# Side-chain swaps in an antibody against a Marinobacter GGDEF domain-containing protein

The target is a GGDEF domain-containing protein from Marinobacter: MSVIAIDFDHFKAVNDTHGHNVGDPVLVEVASVFRQFSRDRDLVARFGGEEFVILLPGADLAEAFGCAERIRNAVEAMIIDGGDGLAVQVTVSVGVAEVNPLLESVEGAVKRADRSLYEAKAGGRNRVCGYDVPAGKALPT

The starting antibody Fv, numbered sequentially along each chain: VH: QVQLKESGPGLVAPSQSLSITCTVSGFSLSDNAVNWIRQPPGKGLEWLGMILGFRVRIYNSALKSRLSITKDNSKSQVFLKMNSLQTDDTARYYCARSGVDRDSDLAFDYWGQGTLVTVSA VL: DIQMTQTTSSLSASLGDRVTISCRASHDVRGYLNWYQQKPDGTLKLLIYYADELESGVPSRFSGSGSGTDYSLTISNLEQEDVATYFCQQTGKYPWTFGGGTKLEIK

Predicted starting complex, target first:
């Protein structure tokens, strides 16, 4: 099992600029996309404000990173209709962790994913932290 | 029975706009994404973009400035609009569904038959 | 963008043969790889999703394999109805991209 922790980048600015009548539907629409990039066996939960957690039963850390990066890329690519021709774009920062079921609860792994989420925000946002991608697997485009 | 069907103009002059309608049945546009794909004659497939949820669009960045994807849930229709057509926009245009079953991993499980659009002076 | 390469653009085989069609991604797509069949009339069907999952109603002679950047579609016991062009597609990173296609013909 693995855990993905997600937080919206600069979402307060969306609310400050456009008001909650725009920000709240944007949050709901983007959150619904988390479910579309998840499998039926995955659990998507909101942990307050703009923070979400996804539980990935049976996934190792590499699989969780792949899912998280797919979600981050989709959110970055979205254009969300805010009404009256307003186009809203947002990004997310993401942390991942693999649960060790012999040593910790799901809550412990959520805390480790949350630490990695903090690293993603500190590193410049709009990124996934908690897994090092092996250097020899990516090819230039 | 899931079905998608494209309806388009057939022939369009250069610099004009293209409008294609995808009419769907057997599934809800609220719960599913619809994609647009094109294929120039004798060539491969190019993904143009998608619409999902009530308000979310994702466009191929190469075409983003010319594309608009909208829908009308009450009519079960998705609309593709493309501006500033050129002859290399000649292609068969398809709509395709993804996302009814999250286990299908957003693959395009049902396709329309496609509609040929020719851009010619 | 992730470039998808199908190095074989056309191949011929005999009925009953086993054929393998290759697809390579420029970057790791982590198994987010689908296969489609396009019949000569232009109709498209999903065969395989998530690298190796067989779509409902697709004959079991079709199978997918691979990981990372290297993927394959295998057709065992080739039948006349398998005359088509086969496309791979990645959905790991936007924009979604397709391979150039592999046209399969019967000798």
């Amino acid at each position: 099992m693995s855990v993905i922790a997600i937080d919206f980048d600069h979402f307060k600015a969306v609310n400050d600029t456009h008001g909650h009548n725009v920000g709240d539907p944007v949050l709901v629409e983007v959150a619904s996309v988390f479910r579309q990039f998840s499998r039926d066996r995955d659990l998507v939960a909101r942990f307050g404000g703009e923070e979400f957690v996804i539980l990935l039963p049976g996934a190792d850390l590499a699989e969780a990173f792949g899912c998280a990066e797919r979600i981050r890329n989709a959110v970055e690519a979205m254009i969300i209709d805010g009404g009256d021709g307003l186009a809203v774009q947002v990004t997310v920062s993401v942390g991942v962790a693999e649960v060790n079921p012999l040593l910790e609860s799901v809550e412990g792994a959520v805390k480790r994913a949350d630490r990695s989420l903090y690293e993603a925000k500190a590193g410049g946002r709009n990124r996934v932290c908690g897994y090092d991608v092996p250097a020899g697997k990516a090819l230039p485009t | 029975q899931v079905q998608l069907k494209e309806s388009g103009p057939g022939l369009v002059a250069p610099s004009q706009s293209l409008s294609i309608t995808c009419t769907v049945s057997g599934f809800s546009l609220s719960d599913n994404a619809v994609n647009w794909i094109r294929q120039p004659p004798g060539k491969g497939l190019e993904w143009l973009g998608m619409i999902l949820g009530f308000r979310v669009r994702i466009y191929n960045s190469a075409l983003k400035s010319r594309l608009s994807i909208t829908k009308d849930n009450s009519k079960s229709q998705v609309f593709l609009k493309m501006n500033s057509l050129q002859t290399d926009d000649t292609a068969r245009y398809y709509c395709a569904r993804s996302g009814v079953d999250r286990d299908s991993d957003l693959a395009f499980d049902y396709w329309g038959q496609g509609t040929l659009v020719t851009v010619s002076a | 963008d992730i470039q998808m390469t199908q190095t074989t653009s056309s191949l011929s085989a005999s009925l009953g043969d086993r054929v393998t069609i290759s697809c390579r991604a420029s970057h790791d797509v982590r198994g987010y790889l689908n296969w489609y069949q396009q019949k000569p009339d232009g109709t498209l069907k999903l065969l395989i999703y998530y690298a190796d999952e067989l779509e409902s109603g697709v004959p079991s002679r079709f199978s997918g394999s691979g990981s990372g950047t290297d993927y394959s579609l295998t057709i065992s016991n080739l039948e006349q109805e398998d005359v088509a062009t086969y496309f791979c597609q990645q959905t790991g990173k936007y924009p979604w991209t397709f391979g150039g296609g592999t046209k399969l013909e019967i000798k």

All structures and effects on binding here come from prediction, not laboratory measurement.

## H:Arg55 to His, H:Tyr59 to His, L:Lys93 to Arg

Q: What happens with histidines at H:55 and H:59 and arginine at L:93?

A: Binding is predicted to be far worse, so the starting design stays. In it, with H: and L: marking the antibody's chains and target residues unprefixed, H:Arg55 lies against Glu29 and hydrogen-bonds to Asp81's backbone, H:Tyr59 touches Ile79, and L:Lys93 touches Asn73. Shorter, mostly neutral histidine may suit the acidic patch less well, but the candidate cannot be placed reliably.

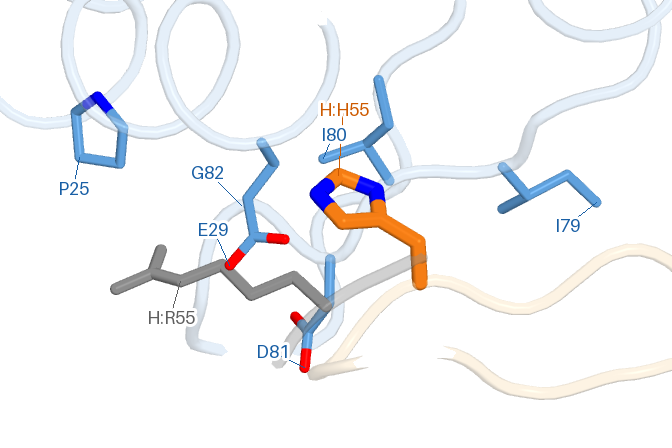
H:Arg55 to His, overlaid on the earlier pose near Glu29 and Asp81, with the old side chain gray, the new orange and target residues blue. Here and below, any dashes link polar atoms that lie close in one sampled model; the description keeps to bonds found in a majority of the models.

## H:Phe54 to Ile, L:Tyr50 to Met

Q: How do isoleucine at H:54 and methionine at L:50 fare?

A: They are predicted to impair binding and are dropped. H:Phe54's backbone hydrogen bond to Glu29 dwindles to a glancing touch, and L:Met50 loses the tyrosine's faint contact with Arg39. Neither hydrophobic newcomer offers these charged residues a polar partner.

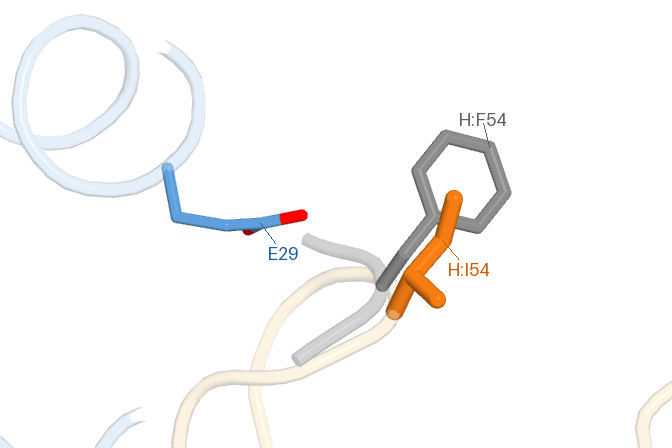
H:Phe54 to Ile beside Glu29.

## H:Arg57 to Glu, H:Arg102 to Lys

Q: What if H:Arg57 becomes glutamate and H:Arg102 lysine?

A: The candidate is predicted to bind far worse and is discarded. H:Arg57 pairs backbones with Ile79, while H:Arg102 forms a salt bridge with Asp40. Glutamate might be repelled by nearby Asp81, though without a dependable pose this is conjecture.

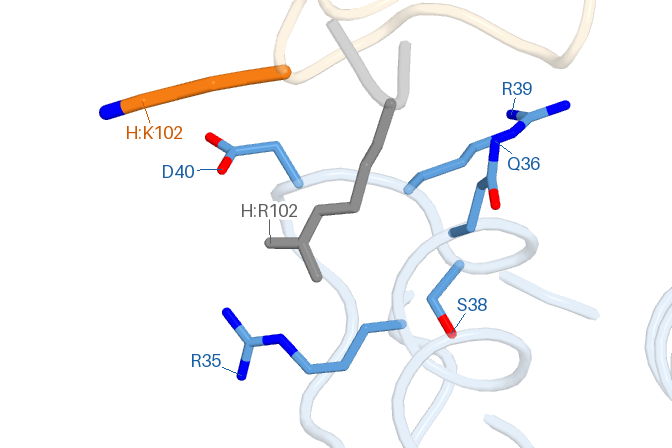
H:Arg102 to Lys near Arg35, Arg39 and Asp40.

## H:Arg55 to Asn, H:Ile58 to Phe

Q: What comes of asparagine at H:55 with phenylalanine at H:58?

A: Predicted binding is greatly impaired, and the starting design remains. Asparagine lacks H:Arg55's reach and charge beside Glu29 and Asp81, and phenylalanine may crowd the spot where H:Ile58 meets Ala77 and Met78. The modelled complex is too uncertain to tell.

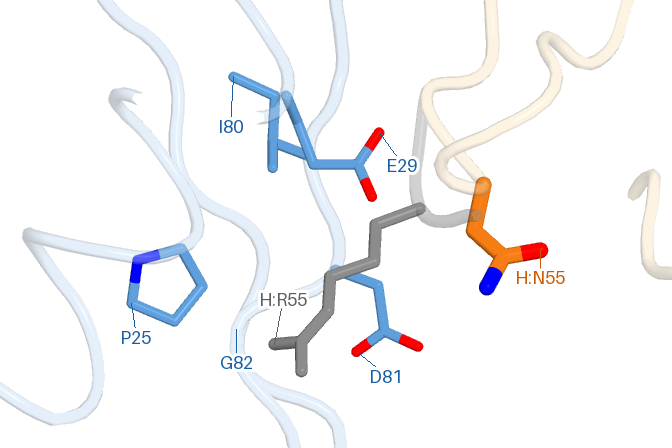
H:Arg55 to Asn, overlaid on the earlier pose near Glu29 and Asp81.

## H:Asp101 to Thr, H:Asp105 to Asn, L:Tyr94 to Arg

Q: What follows from threonine at H:101, asparagine at H:105 and arginine at L:94?

A: Far worse binding is predicted, so none is kept. No trustworthy pose emerges. Threonine removes a like charge near Asp40, but asparagine cannot keep H:Asp105's salt bridge with Arg70. Arginine also puts a charge where L:Tyr94 rests on Phe37, Ala74 and Ala77, a nonpolar surface likely to prefer a ring.

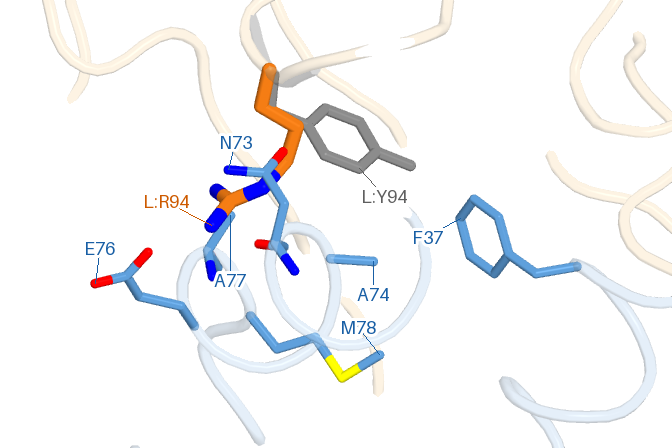
L:Tyr94 to Arg, overlaid on the earlier pose near Phe37, Asn73 and Ala77.

## H:Phe54 to Gln, L:Gly92 to Asn

Q: How does the antibody respond to glutamine at H:54 and asparagine at L:92?

A: The pair is predicted to improve binding, making this the best design so far. H:Gln54 keeps the backbone hydrogen bond to Glu29 and now nestles against it, while L:Asn92 brushes Asn73 as well as Arg70. An amide may suit Glu29 better than phenylalanine or isoleucine, although the swaps are not tested separately and some hydrogen bonding to Arg70 is lost.

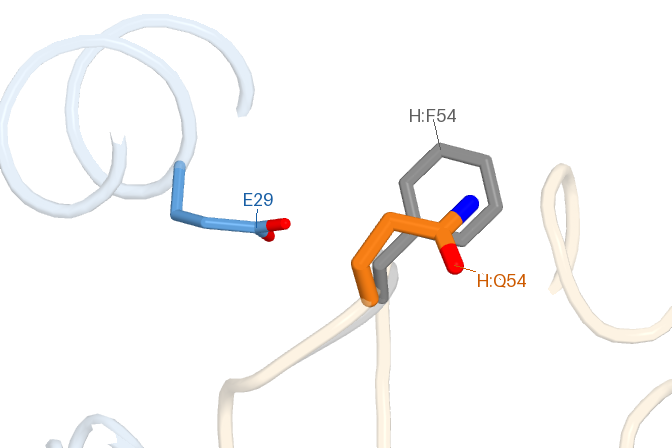
H:Phe54 to Gln beside Glu29.

## H:Arg57 to Leu, H:Tyr59 to Leu

Q: What do leucines at H:57 and H:59 do?

A: They are predicted to bind worse than the best design so far, which stands. Both keep their predecessors' contacts with Ile79, as backbone pairing needs no particular side chain. However, H:Lys64 leaves Ile79 and H:Gln54 loosens against Glu29, suggesting a small shift of the loop.

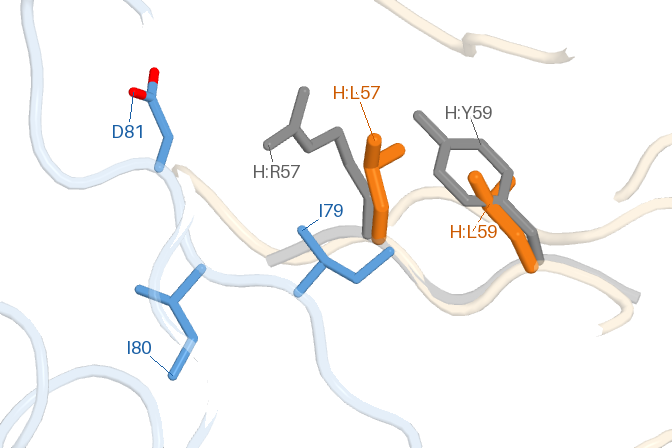
H:Arg57 to Leu and H:Tyr59 to Leu beside Ile79, Ile80 and Asp81.

## L:Arg30 to His, L:Tyr50 to Leu

Q: What is the effect of histidine at L:30 and leucine at L:50?

A: The swaps are predicted to impair binding and are set aside. L:Arg30 reaches Gly66 and L:Tyr50 grazes Arg39, whereas neither replacement holds a lasting contact, perhaps because both are shorter. H:Gln54 also loses its hold on Glu29.

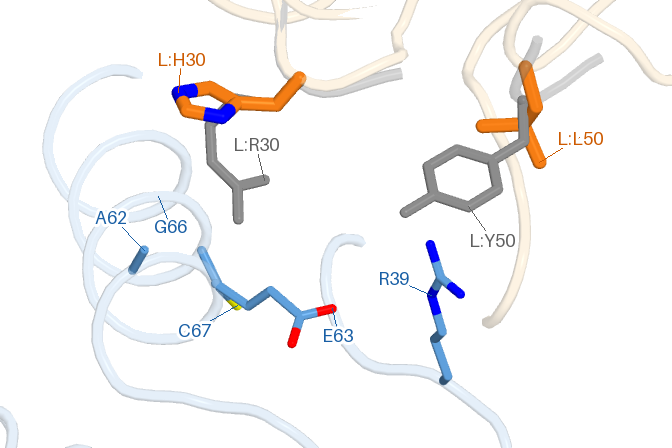
L:Arg30 to His and L:Tyr50 to Leu near Arg39 and Gly66.

## H:Arg102 to Lys, L:Tyr50 to Asp, L:Asn92 to Asp

Q: How does lysine at H:102 do alongside aspartates at L:50 and L:92?

A: This candidate is predicted to bind worse and goes no further. H:Lys102 only skims the target, losing the salt bridge with Asp40. L:Asp50 fails to engage Arg39, and L:Asp92 merely brushes Arg70. Placing opposite charges in the same neighbourhood does not guarantee a salt bridge.

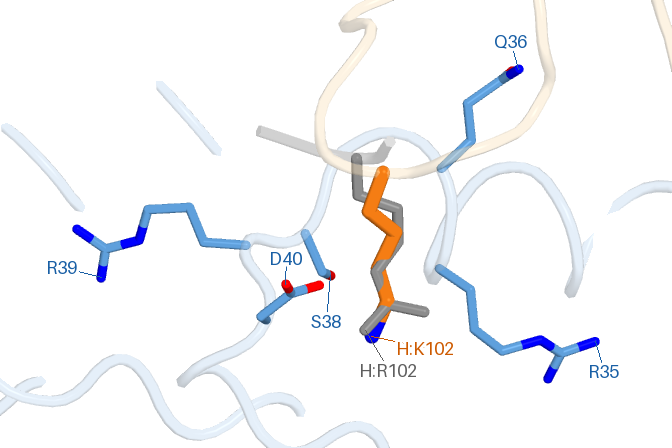
H:Arg102 to Lys near Arg35, Gln36 and Asp40.

## H:Leu52 to Thr, L:Tyr32 to Phe

Q: What results from threonine at H:52 and phenylalanine at L:32?

A: Predicted binding is far worse, and both are rejected. L:Phe32 lies against Arg70 as tyrosine does, but H:Thr52 trades leucine's light contacts with Glu29 and Val33 for a faint one with Gln36. H:Gln54 loses its hydrogen bond to Glu29, and H:Arg55 slips off Pro25 and Glu29. Leucine may help position this loop.

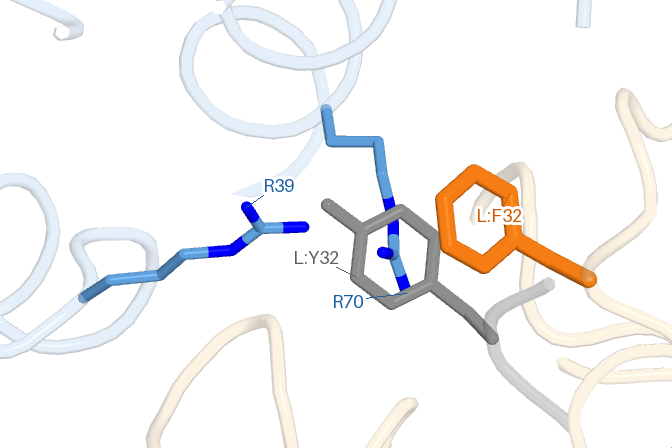
L:Tyr32 to Phe near Arg39 and Arg70.

## H:Arg57 to Trp, H:Arg102 to Tyr

Q: What about tryptophan at H:57 and tyrosine at H:102?

A: Together they are predicted to impair binding severely, leaving the best design so far unchanged. H:Trp57 loses the backbone pairing with Ile79 and only grazes Ala77 and Met78. H:Tyr102 leans on Arg39, giving up Arg35, Gln36 and Asp40. The bulky rings may displace their loops, outweighing a new hydrogen bond from L:Tyr32 to Arg70.

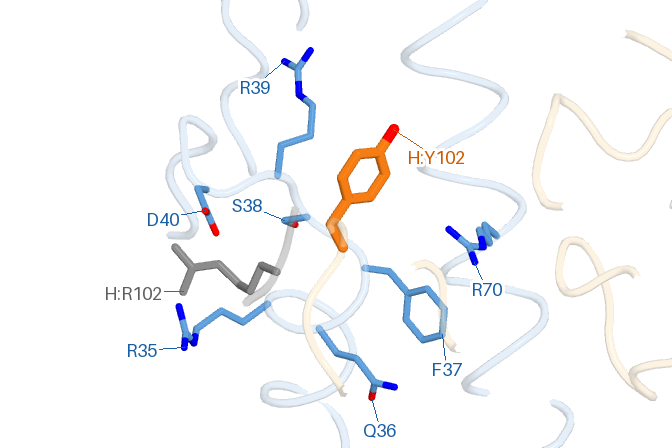
H:Arg102 to Tyr near Arg35, Arg39 and Asp40.

## H:Arg55 to Tyr, L:Arg30 to Gly

Q: Where do tyrosine at H:55 and glycine at L:30 lead?

A: Worse binding is predicted, so both arginines stay. H:Tyr55 covers Pro25, Val26 and Glu29 and still pairs backbones with Asp81, but lacks arginine's additional hydrogen bond there. L:Gly30 loses Gly66. Like histidine and asparagine, tyrosine at H:55 may miss the positive charge this acidic patch seems to favor.

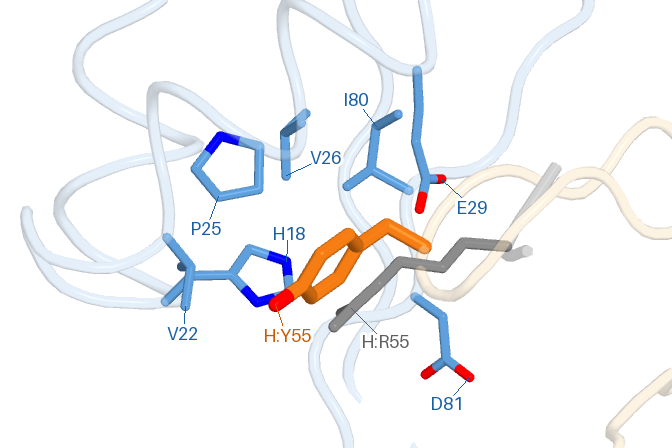
H:Arg55 to Tyr near Pro25, Val26, Glu29 and Asp81.

## H:Arg102 to Ser, L:Lys93 to Leu

Q: What changes with serine at H:102 and leucine at L:93?

A: The candidate is predicted to bind far better and becomes the best design so far. H:Ser102 gives up the Asp40 salt bridge but hydrogen-bonds to Ser38's backbone, touches Gln36 and removes a positive charge beside Arg35. Being both small and neutral may set it apart from lysine and tyrosine.

L:Leu93 spreads across Glu69, Arg70 and Asn73, where lysine meets only Asn73. L:Tyr32 and L:Asn92 gain hydrogen bonds to Arg70, though H:Gln54 lets go of Glu29. Either swap could drive the gain.

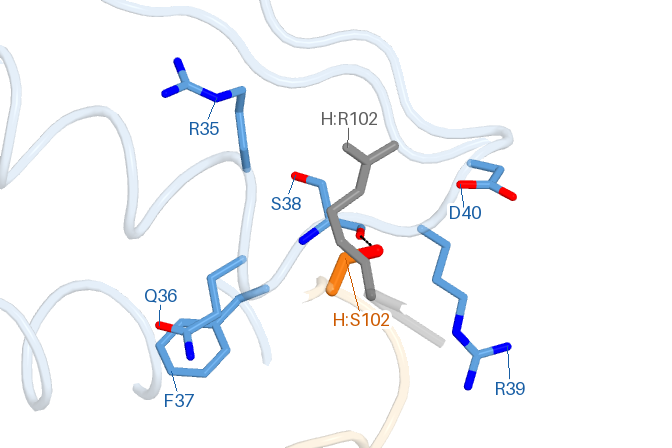
H:Arg102 to Ser near Arg35, Gln36, Ser38 and Asp40.

## H:Val56 to Ile, H:Ser104 to Gly, L:Tyr94 to Phe

Q: How do isoleucine at H:56, glycine at H:104 and phenylalanine at L:94 perform?

A: They are predicted to improve binding, and all are kept. H:Ile56 retains valine's contacts with Glu29 and Met78. H:Gly104 makes a backbone hydrogen bond to Arg70 that serine lacks, perhaps through added flexibility. L:Phe94 keeps Ala74, Ala77 and the backbone bond to Asn73 while adding Phe37, plausibly a good fit for a nonpolar ring. H:Asp103 also gains a salt bridge with Arg39. No swap can be credited alone.

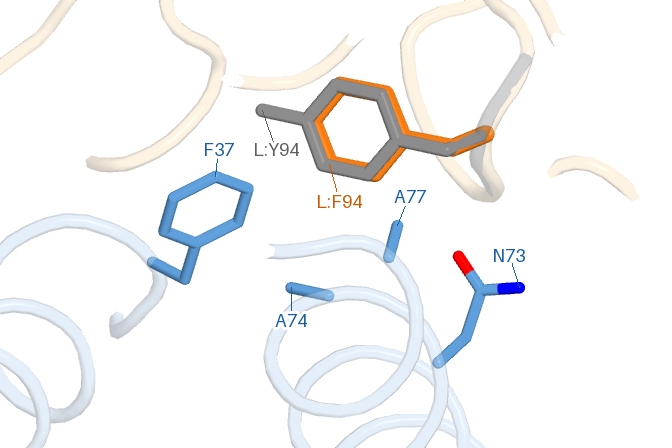
L:Tyr94 to Phe among Phe37, Asn73, Ala74 and Ala77.

## What this target wants from a binder

The best design overall is predicted to bind far better than the start, with a confidently modelled interface. It carries H:Gln54, H:Ile56, H:Ser102, H:Gly104, L:Asn92, L:Leu93 and L:Phe94: VH: QVQLKESGPGLVAPSQSLSITCTVSGFSLSDNAVNWIRQPPGKGLEWLGMILGQRIRIYNSALKSRLSITKDNSKSQVFLKMNSLQTDDTARYYCARSGVDSDGDLAFDYWGQGTLVTVSA VL: DIQMTQTTSSLSASLGDRVTISCRASHDVRGYLNWYQQKPDGTLKLLIYYADELESGVPSRFSGSGSGTDYSLTISNLEQEDVATYFCQQTNLFPWTFGGGTKLEIK

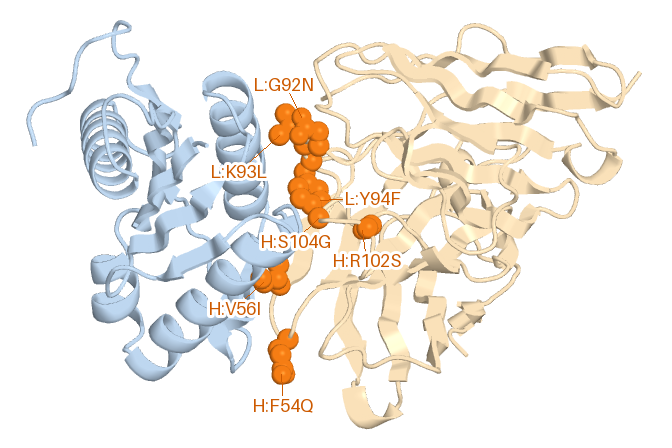
The final complex, with the target pale blue, the antibody pale orange and changed side chains as orange spheres.

Since swaps always come in groups, single-position preferences are inferences. Around Glu29 and Asp81, the predictions favor polar H:Gln54 and long, positive H:Arg55. H:Arg57 pairs backbones with Ile79, flanked by H:Tyr59 and H:Lys64.

Hydrophobic side chains suit the surface formed by Phe37, Ala74, Ala77 and Met78, which H:Ile56, H:Ile58, H:Leu106, L:Phe94 and L:Trp96 cover. Arg70 takes backbone hydrogen bonds from H:Gly104, L:Thr91 and L:Asn92, with L:Tyr32 and L:Leu93 alongside. Arg39 pairs with acidic H:Asp103 and L:Tyr50, and L:Arg30 reaches Gly66. At H:102 the predictions favor a small neutral residue, although serine is not among the final contacts.

The predictions argue against large or positive side chains at H:102, a charge at L:94, and replacing H:Arg55 or H:Arg57. They also discourage shortening H:Leu52, L:Arg30 or L:Tyr50, even where contacts look light.